# Mutating a nanobody against ZapA

The target is cell division protein ZapA from Immundisolibacter.

Target sequence: MSRDTGGVAVRVLEREYVIAASGEQRDAVLASADYLNERLRELRRGGRVVGNDRLLVLVALNVVNELLQERSTRLDRSAALERLSALEGRLTAALRTLEPTPHSG

Starting nanobody, numbered sequentially along the chain: EVQLVESGGGLVQPGGSLTLSCAASGFTFRLYAMAWYRQAPGKKRELVAYILVLGSTKYMKSVKGRFTISRDNAKNSVYLQMNSLRAEDTAVYYCAAQLLIFEPDYWGQGTLVTVSS

Predicted starting complex, target first:
Amino acid sequence: MSRDTGGVAVRVLEREYVIAASGEQRDAVLASADYLNERLRELRRGGRVVGNDRLLVLVALNVVNELLQERSTRLDRSAALERLSALEGRLTAALRTLEPTPHSG
Amino acid sequence: EVQLVESGGGLVQPGGSLTLSCAASGFTFRLYAMAWYRQAPGKKRELVAYILVLGSTKYMKSVKGRFTISRDNAKNSVYLQMNSLRAEDTAVYYCAAQLLIFEPDYWGQGTLVTVSS
């Protein structure tokens, strides 16, 4: 009998796994398993891939590829924002040397 | 039966705009990355833009800033908004759906876009 205050049971394909997770992480673990299972079922339905091990590897690669693409997009945007911020600062400094302060504020 | 049906192609002048649509059926649309490809006469088919399941997008360099890919999972549809069109954008545009790693599973029949004076 598995009694586990930190365990979350998920079913992937036809097997059950107990994942060590805090109560706060329970919903995230269940959602992750649901996401994985939806992709596995769809790939199996398409009939192009045979074998549970192959299905799991291909779905894992797909998910990792999407993650890596998302990270790359965030890094590109952060670099652009840093450059815009630096340009704004140089412009502000230039305007300060030319412009007296006519009013308070 | 899986279907991807493109629409919105046509003749447009340089600098003009078009919106391409692709309606999907026969598969669980929300689980697929979606892409637009194009093929000009005598050229290889090339990726124009894609949109991943989580919403991340990528564009070929020549269309970045002019084209926008989007998806509507409730309508099982993907779109390509094309602005500031140029003669070199003339091609047959294909919708594609991908669940398998690094290659499309399904293709549409294509819609012709002609950019000419």
């Amino acid at each position: 009998m598995s009694r586990d205050t930190g365990g979350v049971a998920v079913r992937v394909l036809e097997r059950e796994y107990v994942i060590a997770a805090s109560g706060e992480q329970r919903d995230a673990v269940l959602a992750s398993a649901d996401y994985l299972n939806e992709r596995l079922r769809e790939l199996r339905r398409g009939g192009r891939v045979v074998g549970n091990d192959r299905l799991l590897v291909l779905v894992a690669l797909n998910v990792v590829n999407e993650l890596l693409q998302e990270r790359s997009t965030r890094l590109d945007r952060s670099a652009a924002l840093e450059r815009l911020s630096a340009l704004e600062g140089r412009l502000t400094a230039a305007l300060r040397t030319l412009e007296p302060t006519p009013h308070s504020g | 039966e899986v279907q991807l049906v493109e629409s919105g192609g046509g003749l447009v002048q340089p600098g003009g705009s078009l919106t391409l649509s692709c309606a999907a059926s026969g598969f669980t649309f929300r689980l697929y990355a979606m892409a637009w490809y194009r093929q000009a006469p005598g050229k290889k088919r090339e990726l124009v833009a894609y949109i991943l399941v989580l919403g991340s997008t990528k564009y070929m360099k020549s269309v970045k800033g002019r084209f926008t890919i989007s998806r509507d999972n409730a309508k099982n549809s993907v779109y390509l908004q094309m602005n500031s069109l140029r003669a070199e954008d003339t091609a047959v545009y294909y919708c594609a759906a991908q669940l398998l790693i690094f290659e499309p599973d399904y293709w549409g029949q294509g819609t012709l876009v002609t950019v000419s004076s």

All structures and binding effects here are computed rather than measured, so they may be mistaken.

## Valine 53 to serine

The nanobody's Val53, in CDR2, shares a backbone hydrogen bond with ZapA's Glu66. What happens if it becomes serine?

The mutant ranks higher and becomes the parent sequence, on which further mutations are built. Ser53 hydrogen-bonds to Glu66, while neighboring Leu54 loses its backbone bond to that glutamate. A small hydroxyl group probably suits the carboxylate better than valine's methyl groups do.

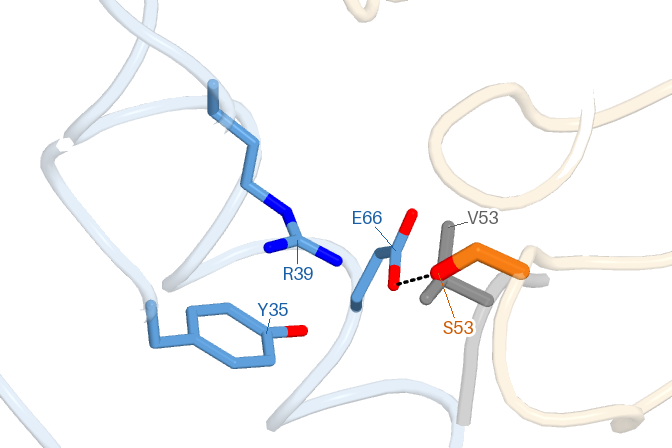
Valine 53 to serine, with the old side chain in gray, the new one in orange, and ZapA's Tyr35, Arg39 and Glu66 in blue. Dashes in these pictures mark polar contacts in a single prediction; the text counts only contacts that most of the models share.

## Serine 53 to asparagine

Can asparagine, another polar residue, take over Ser53's hydrogen bond to the target's Glu66?

The calculation disfavors it, so serine stays. Asn53 only grazes ZapA's Tyr35, Arg39 and Glu66, suggesting that the bond depends on size and geometry as well as polarity.

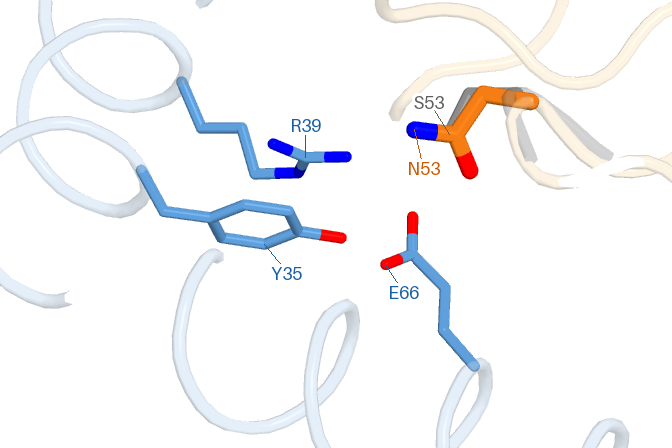
Serine 53 to asparagine beside ZapA's Tyr35, Arg39 and Glu66.

## Tyrosine 50 to phenylalanine

Tyr50 in CDR2 rests against ZapA's Gln69 and hydrogen-bonds to it. How does phenylalanine, the same ring without the hydroxyl, compare?

It comes out behind in the prediction. Phe50 still lies against Gln69, which leaves the missing hydrogen bond as the likely cost.

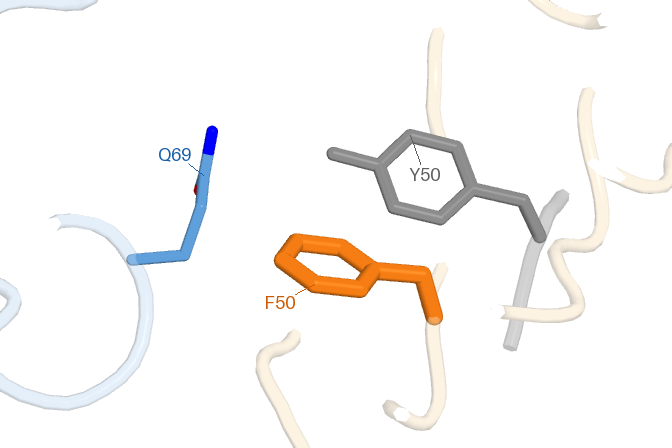
Tyrosine 50 to phenylalanine next to ZapA's Gln69.

## Aspartate 105 to tyrosine

In CDR3, Asp105 sits against the target's Arg48 and forms a salt bridge with it. What if tyrosine takes its place?

This mutation is predicted to diminish binding. Tyr105 contacts ZapA's Leu43 and Arg48, with a backbone hydrogen bond to the latter. Meanwhile, the nanobody's Ile101 gains a backbone bond with target Asn62 but loses its packing with target Leu61. The new contacts apparently do not make up for those lost, notably the salt bridge.

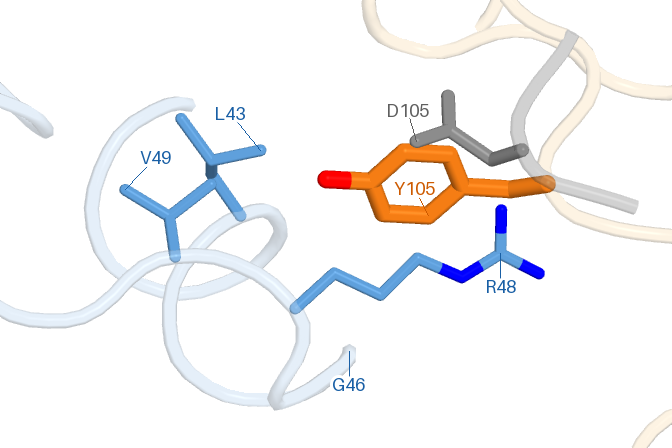
Aspartate 105 to tyrosine with ZapA's Leu43, Gly46, Arg48 and Val49.

## Lysine 58 to threonine

Lys58 in CDR2 only brushes ZapA's Gln69. Does swapping it for the shorter, uncharged threonine matter?

The mutant ranks lower than the parent sequence. Thr58 touches Gln69 just as lightly, so the contacts do not explain the result.

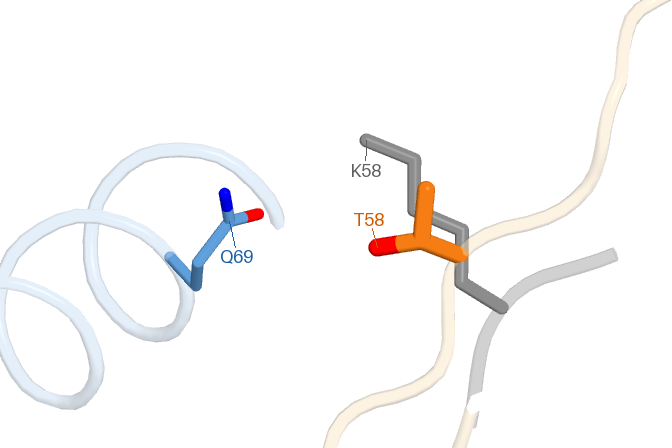
Lysine 58 to threonine near ZapA's Gln69.

## Tyrosine 32 to histidine

Tyr32 in CDR1 lies against the target's Glu42 and hydrogen-bonds to it. Can histidine's smaller polar ring do the same job?

Histidine ranks far worse, and the calculation cannot place this mutant on ZapA with confidence. There are no reliable new contacts to inspect, but tyrosine's reach and hydroxyl may both be needed to engage Glu42.

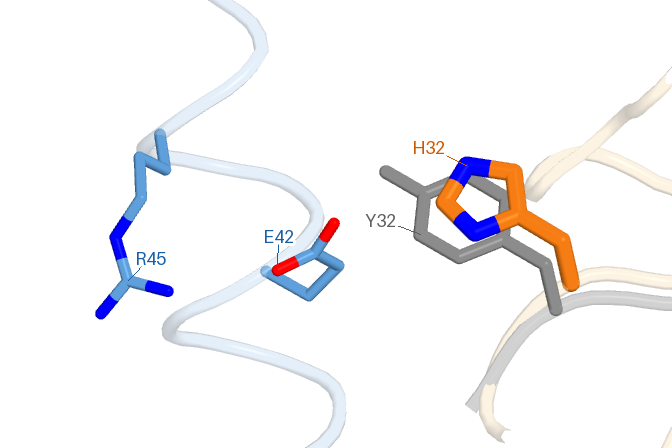
Tyrosine 32 to histidine with ZapA's Glu42 and Arg45.

## Isoleucine 101 to proline

Ile101 in CDR3 nestles against ZapA's Leu61 and Asn65. What does proline, whose ring restricts the backbone, do here?

It is predicted to boost binding, and joins Ser53 in the parent sequence. Pro101 meets the target's Leu58 and Leu61, while the nanobody's Leu99 gains contact with target Arg39. The compact, nonpolar ring plausibly fits the leucine patch and steadies the loop.

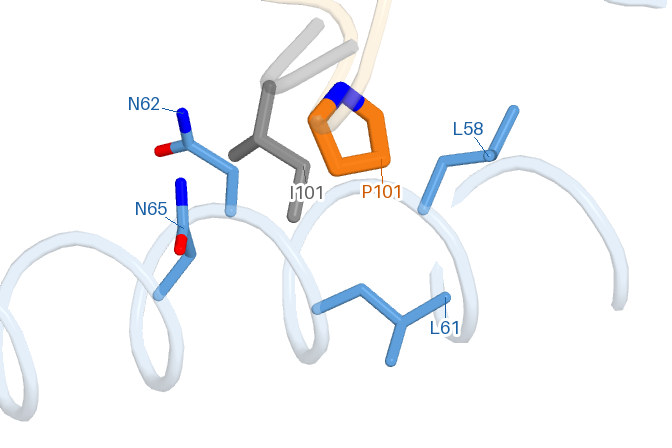
Isoleucine 101 to proline among ZapA's Leu58, Leu61, Asn62 and Asn65.

## Leucine 52 to arginine

Leu52 in CDR2 leans on the target's Glu66 and Gln69. How does a positively charged arginine fare on this acidic stretch of helix?

The mutant is disfavored by the calculation. Arg52 contacts Gln69 and hydrogen-bonds to it, but forms no salt bridge. The nanobody's Tyr50 loses its own bond to Gln69, and its Leu99 comes away from ZapA's Arg39. The long side chain may disrupt more than it adds.

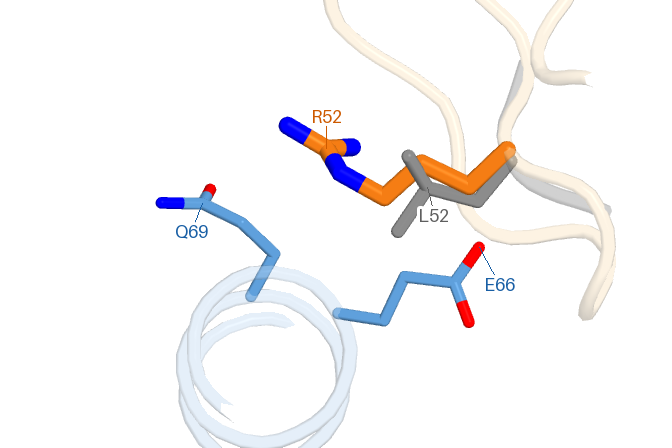
Leucine 52 to arginine beside ZapA's Glu66 and Gln69.

## Leucine 52 to lysine

Lysine carries the same charge as arginine on a slimmer chain. Can it replace Leu52 against ZapA's Glu66 and Gln69?

It also ranks lower. Lys52 merely skims the target's Glu66, Gln69 and Glu70, and the nanobody's Tyr50 and Ser53 lose their hydrogen bonds. In CDR3, Leu100 and Pro101 gain contacts with ZapA's Leu58 and Asn62, respectively, but these seem not to offset the disturbance to CDR2.

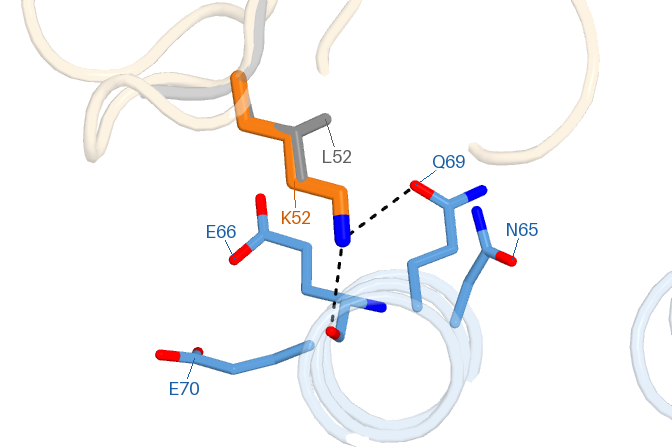
Leucine 52 to lysine near ZapA's Asn65, Glu66, Gln69 and Glu70, with the parent overlaid on the mutant's pose.

## Leucine 31 to alanine

Leu31 in CDR1 lies across the target's Glu38 and Glu42. What is the effect of trimming it to alanine?

The mutant comes out far behind in the prediction. Ala31 touches ZapA's Glu38 and Arg39 but no longer Glu42. The nanobody's Thr28 settles against both glutamates, and its Arg30 against Glu38. Leucine probably covers the glutamates' nonpolar stems in a way these adjustments cannot replace.

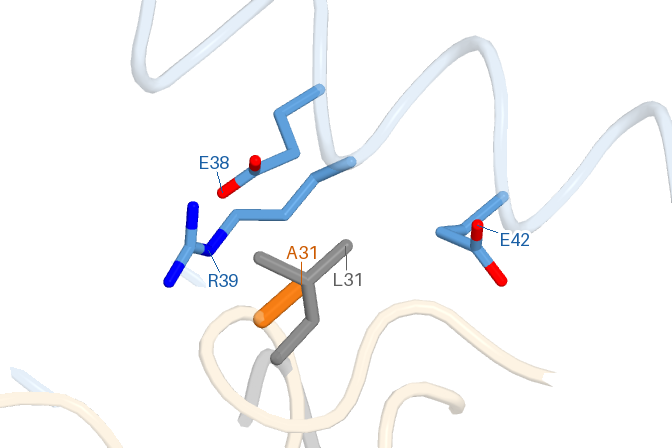
Leucine 31 to alanine with ZapA's Glu38, Arg39 and Glu42.

## Leucine 31 to lysine

Leu31's partners on ZapA, Glu38 and Glu42, are both negatively charged. What if it becomes a positively charged lysine?

The calculation strongly disfavors the mutation and finds no trustworthy arrangement of the complex. Opposite charge alone is apparently no substitute for leucine's fit.

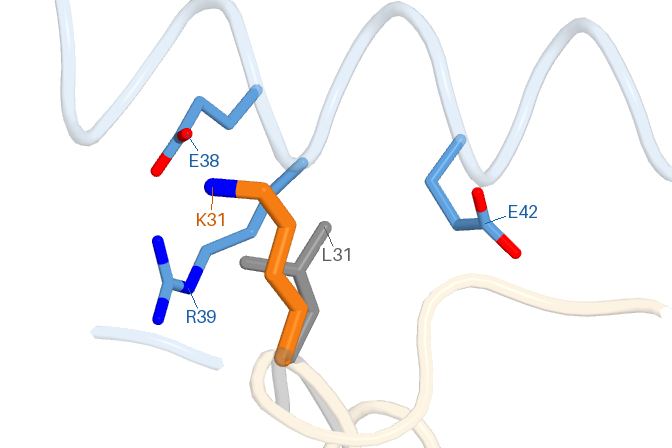
Leucine 31 to lysine, overlaid on the parent's pose, with ZapA's Glu38, Arg39 and Glu42.

## Glycine 26 to tryptophan

Gly26 in CDR1 makes only glancing contact with the target's Arg45. What comes of putting a bulky tryptophan there?

This mutant ranks much lower. Trp26 hardly reaches ZapA's Glu42, and the nanobody's Thr28 gains packing with that glutamate but loses its backbone hydrogen bond to it. Glycine may allow a loop shape that tryptophan cannot easily adopt.

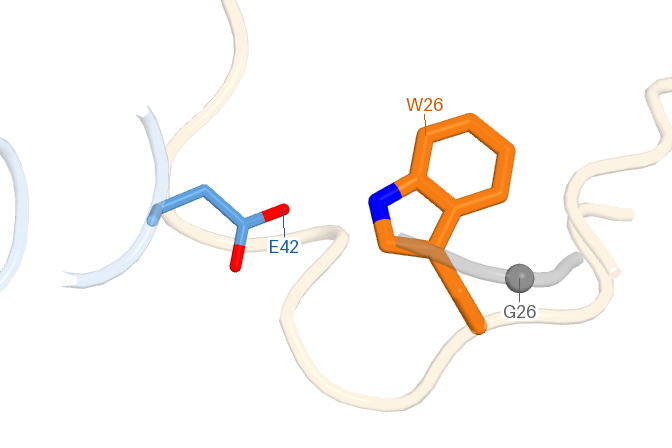
Glycine 26 to tryptophan near ZapA's Glu42.

## Leucine 31 to tyrosine

Tyrosine offers a broad ring and a hydroxyl. Can it stand in for Leu31 against the target's Glu38 and Glu42?

Predicted binding diminishes sharply, and no dependable placement emerges. With smaller, charged and aromatic replacements all far behind, the position seems to call for a medium-sized aliphatic side chain.

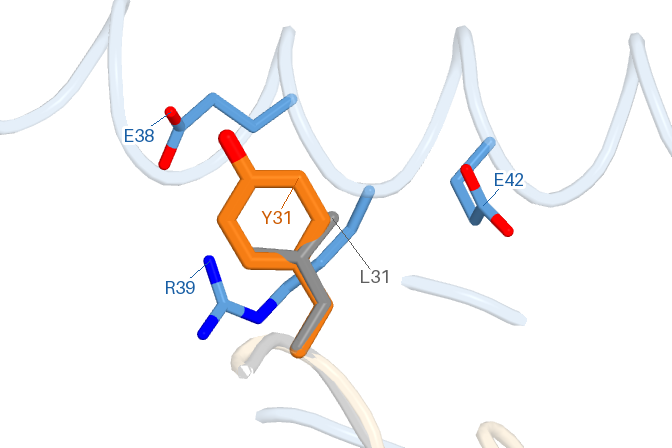
Leucine 31 to tyrosine, overlaid on the parent's pose, with ZapA's Glu38, Arg39 and Glu42.

## Alanine 33 to serine and leucine 52 to asparagine

Ala33 in CDR1 lightly touches ZapA's Glu66, while Leu52 in CDR2 rests on that residue and on target Gln69. What happens when they become serine and asparagine, respectively?

The double mutant comes out ahead in the prediction, and both mutations enter the parent sequence. Ser33 still only brushes Glu66, whereas Asn52 hydrogen-bonds to the target's Gln69 and Glu70. The nanobody's Leu54 also gains contact with Glu70. A short, neutral amide may suit this polar surface better than leucine or a long cation, although neither mutation is tested alone, so the credit cannot be divided.

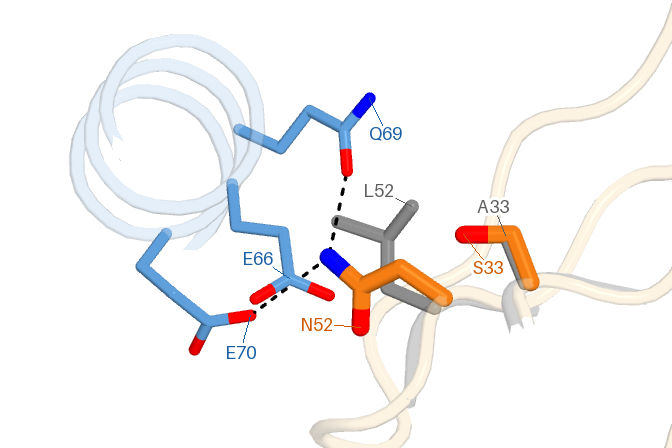
Alanine 33 to serine and leucine 52 to asparagine with ZapA's Glu66, Gln69 and Glu70.

## Proline 101 to phenylalanine

The nanobody's Pro101 now contacts ZapA's Leu58 and Leu61 and shares a backbone hydrogen bond with target Asn65. How does phenylalanine's larger ring compare?

It ranks worse. Phe101 sits against the target's polar Asn62 and Asn65 instead of the leucines, with a backbone bond to Asn62. The nanobody's Leu100 and Phe102 pick up contacts with Asn62 and Leu58, respectively. Farther away, its Thr28 loses a backbone bond with target Glu42, and its Tyr50 lets go of target Gln69. The extra bulk may shift the whole interface.

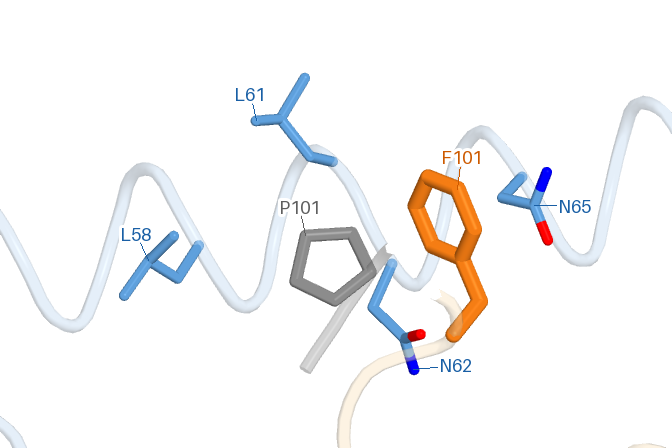
Proline 101 to phenylalanine among ZapA's Leu58, Leu61, Asn62 and Asn65.

## Phenylalanine 27 to lysine and aspartate 105 to glutamate

Phe27 in CDR1 grazes ZapA's Glu42 and Arg45, and Asp105 in CDR3 now meets target Arg48 through a backbone hydrogen bond. What if they become lysine and glutamate, respectively?

The pair is heavily disfavored by the calculation. Glu105 forms a salt bridge with Arg48, but Lys27 finds no consistent partner. The nanobody's Thr28 and Pro101 gain some packing, yet Thr28 loses its backbone bond with Glu42, and in CDR2, Tyr50 and Asn52 lose their respective bonds to ZapA's Gln69 and Glu70. Phe27 might support the shape of CDR1, but either mutation could be responsible.

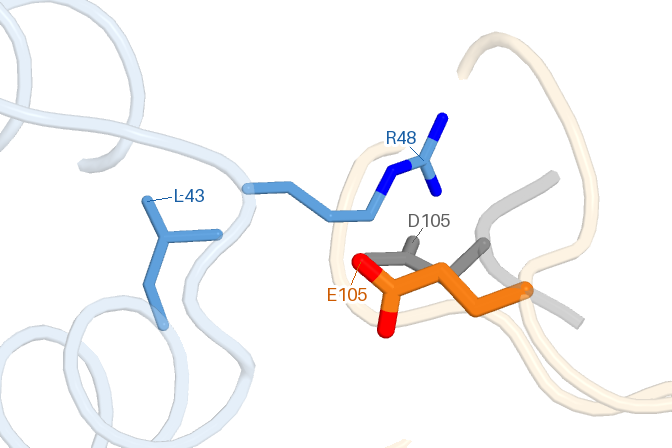
Aspartate 105 to glutamate beside ZapA's Leu43 and Arg48.

## The resulting nanobody

The best design overall carries alanine 33 to serine, leucine 52 to asparagine, valine 53 to serine and isoleucine 101 to proline. It ranks far higher than the start, and its interface is predicted with moderate confidence.

Final sequence: EVQLVESGGGLVQPGGSLTLSCAASGFTFRLYSMAWYRQAPGKKRELVAYINSLGSTKYMKSVKGRFTISRDNAKNSVYLQMNSLRAEDTAVYYCAAQLLPFEPDYWGQGTLVTVSS

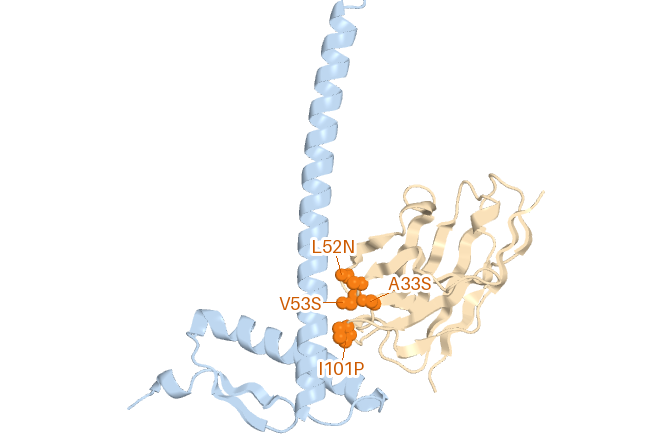
The whole complex, with ZapA in pale blue, the nanobody in pale orange and the side chains that differ from the start as orange spheres.

## What ZapA wants from a binder

Around ZapA's Glu38 and Glu42, the predictions favor a CDR1 with aliphatic Leu31 and hydrogen-bonding Tyr32, alongside Thr28's hydrogen bonds and Arg30's salt bridge.

Along the target's Glu66, Gln69 and Glu70, they favor neutral hydrogen-bonding groups in CDR2: the hydroxyls of Tyr50 and Ser53, and the amide of Asn52, tested only together with Ser33. The nanobody's Ser56 extends this network to target Thr73.

At ZapA's Leu43, Leu58 and Leu61, the favored CDR3 is nonpolar, with Leu99, Leu100 and a compact Pro101, and it keeps Asp105 beside target Arg48.

The predictions argue against long positive side chains at nanobody positions 31 and 52, despite the acidic surroundings, and against bulky aromatics at 26, 31, 101 and 105. They also favor keeping Gly26, Lys58 and possibly Phe27, even though these residues scarcely touch the target.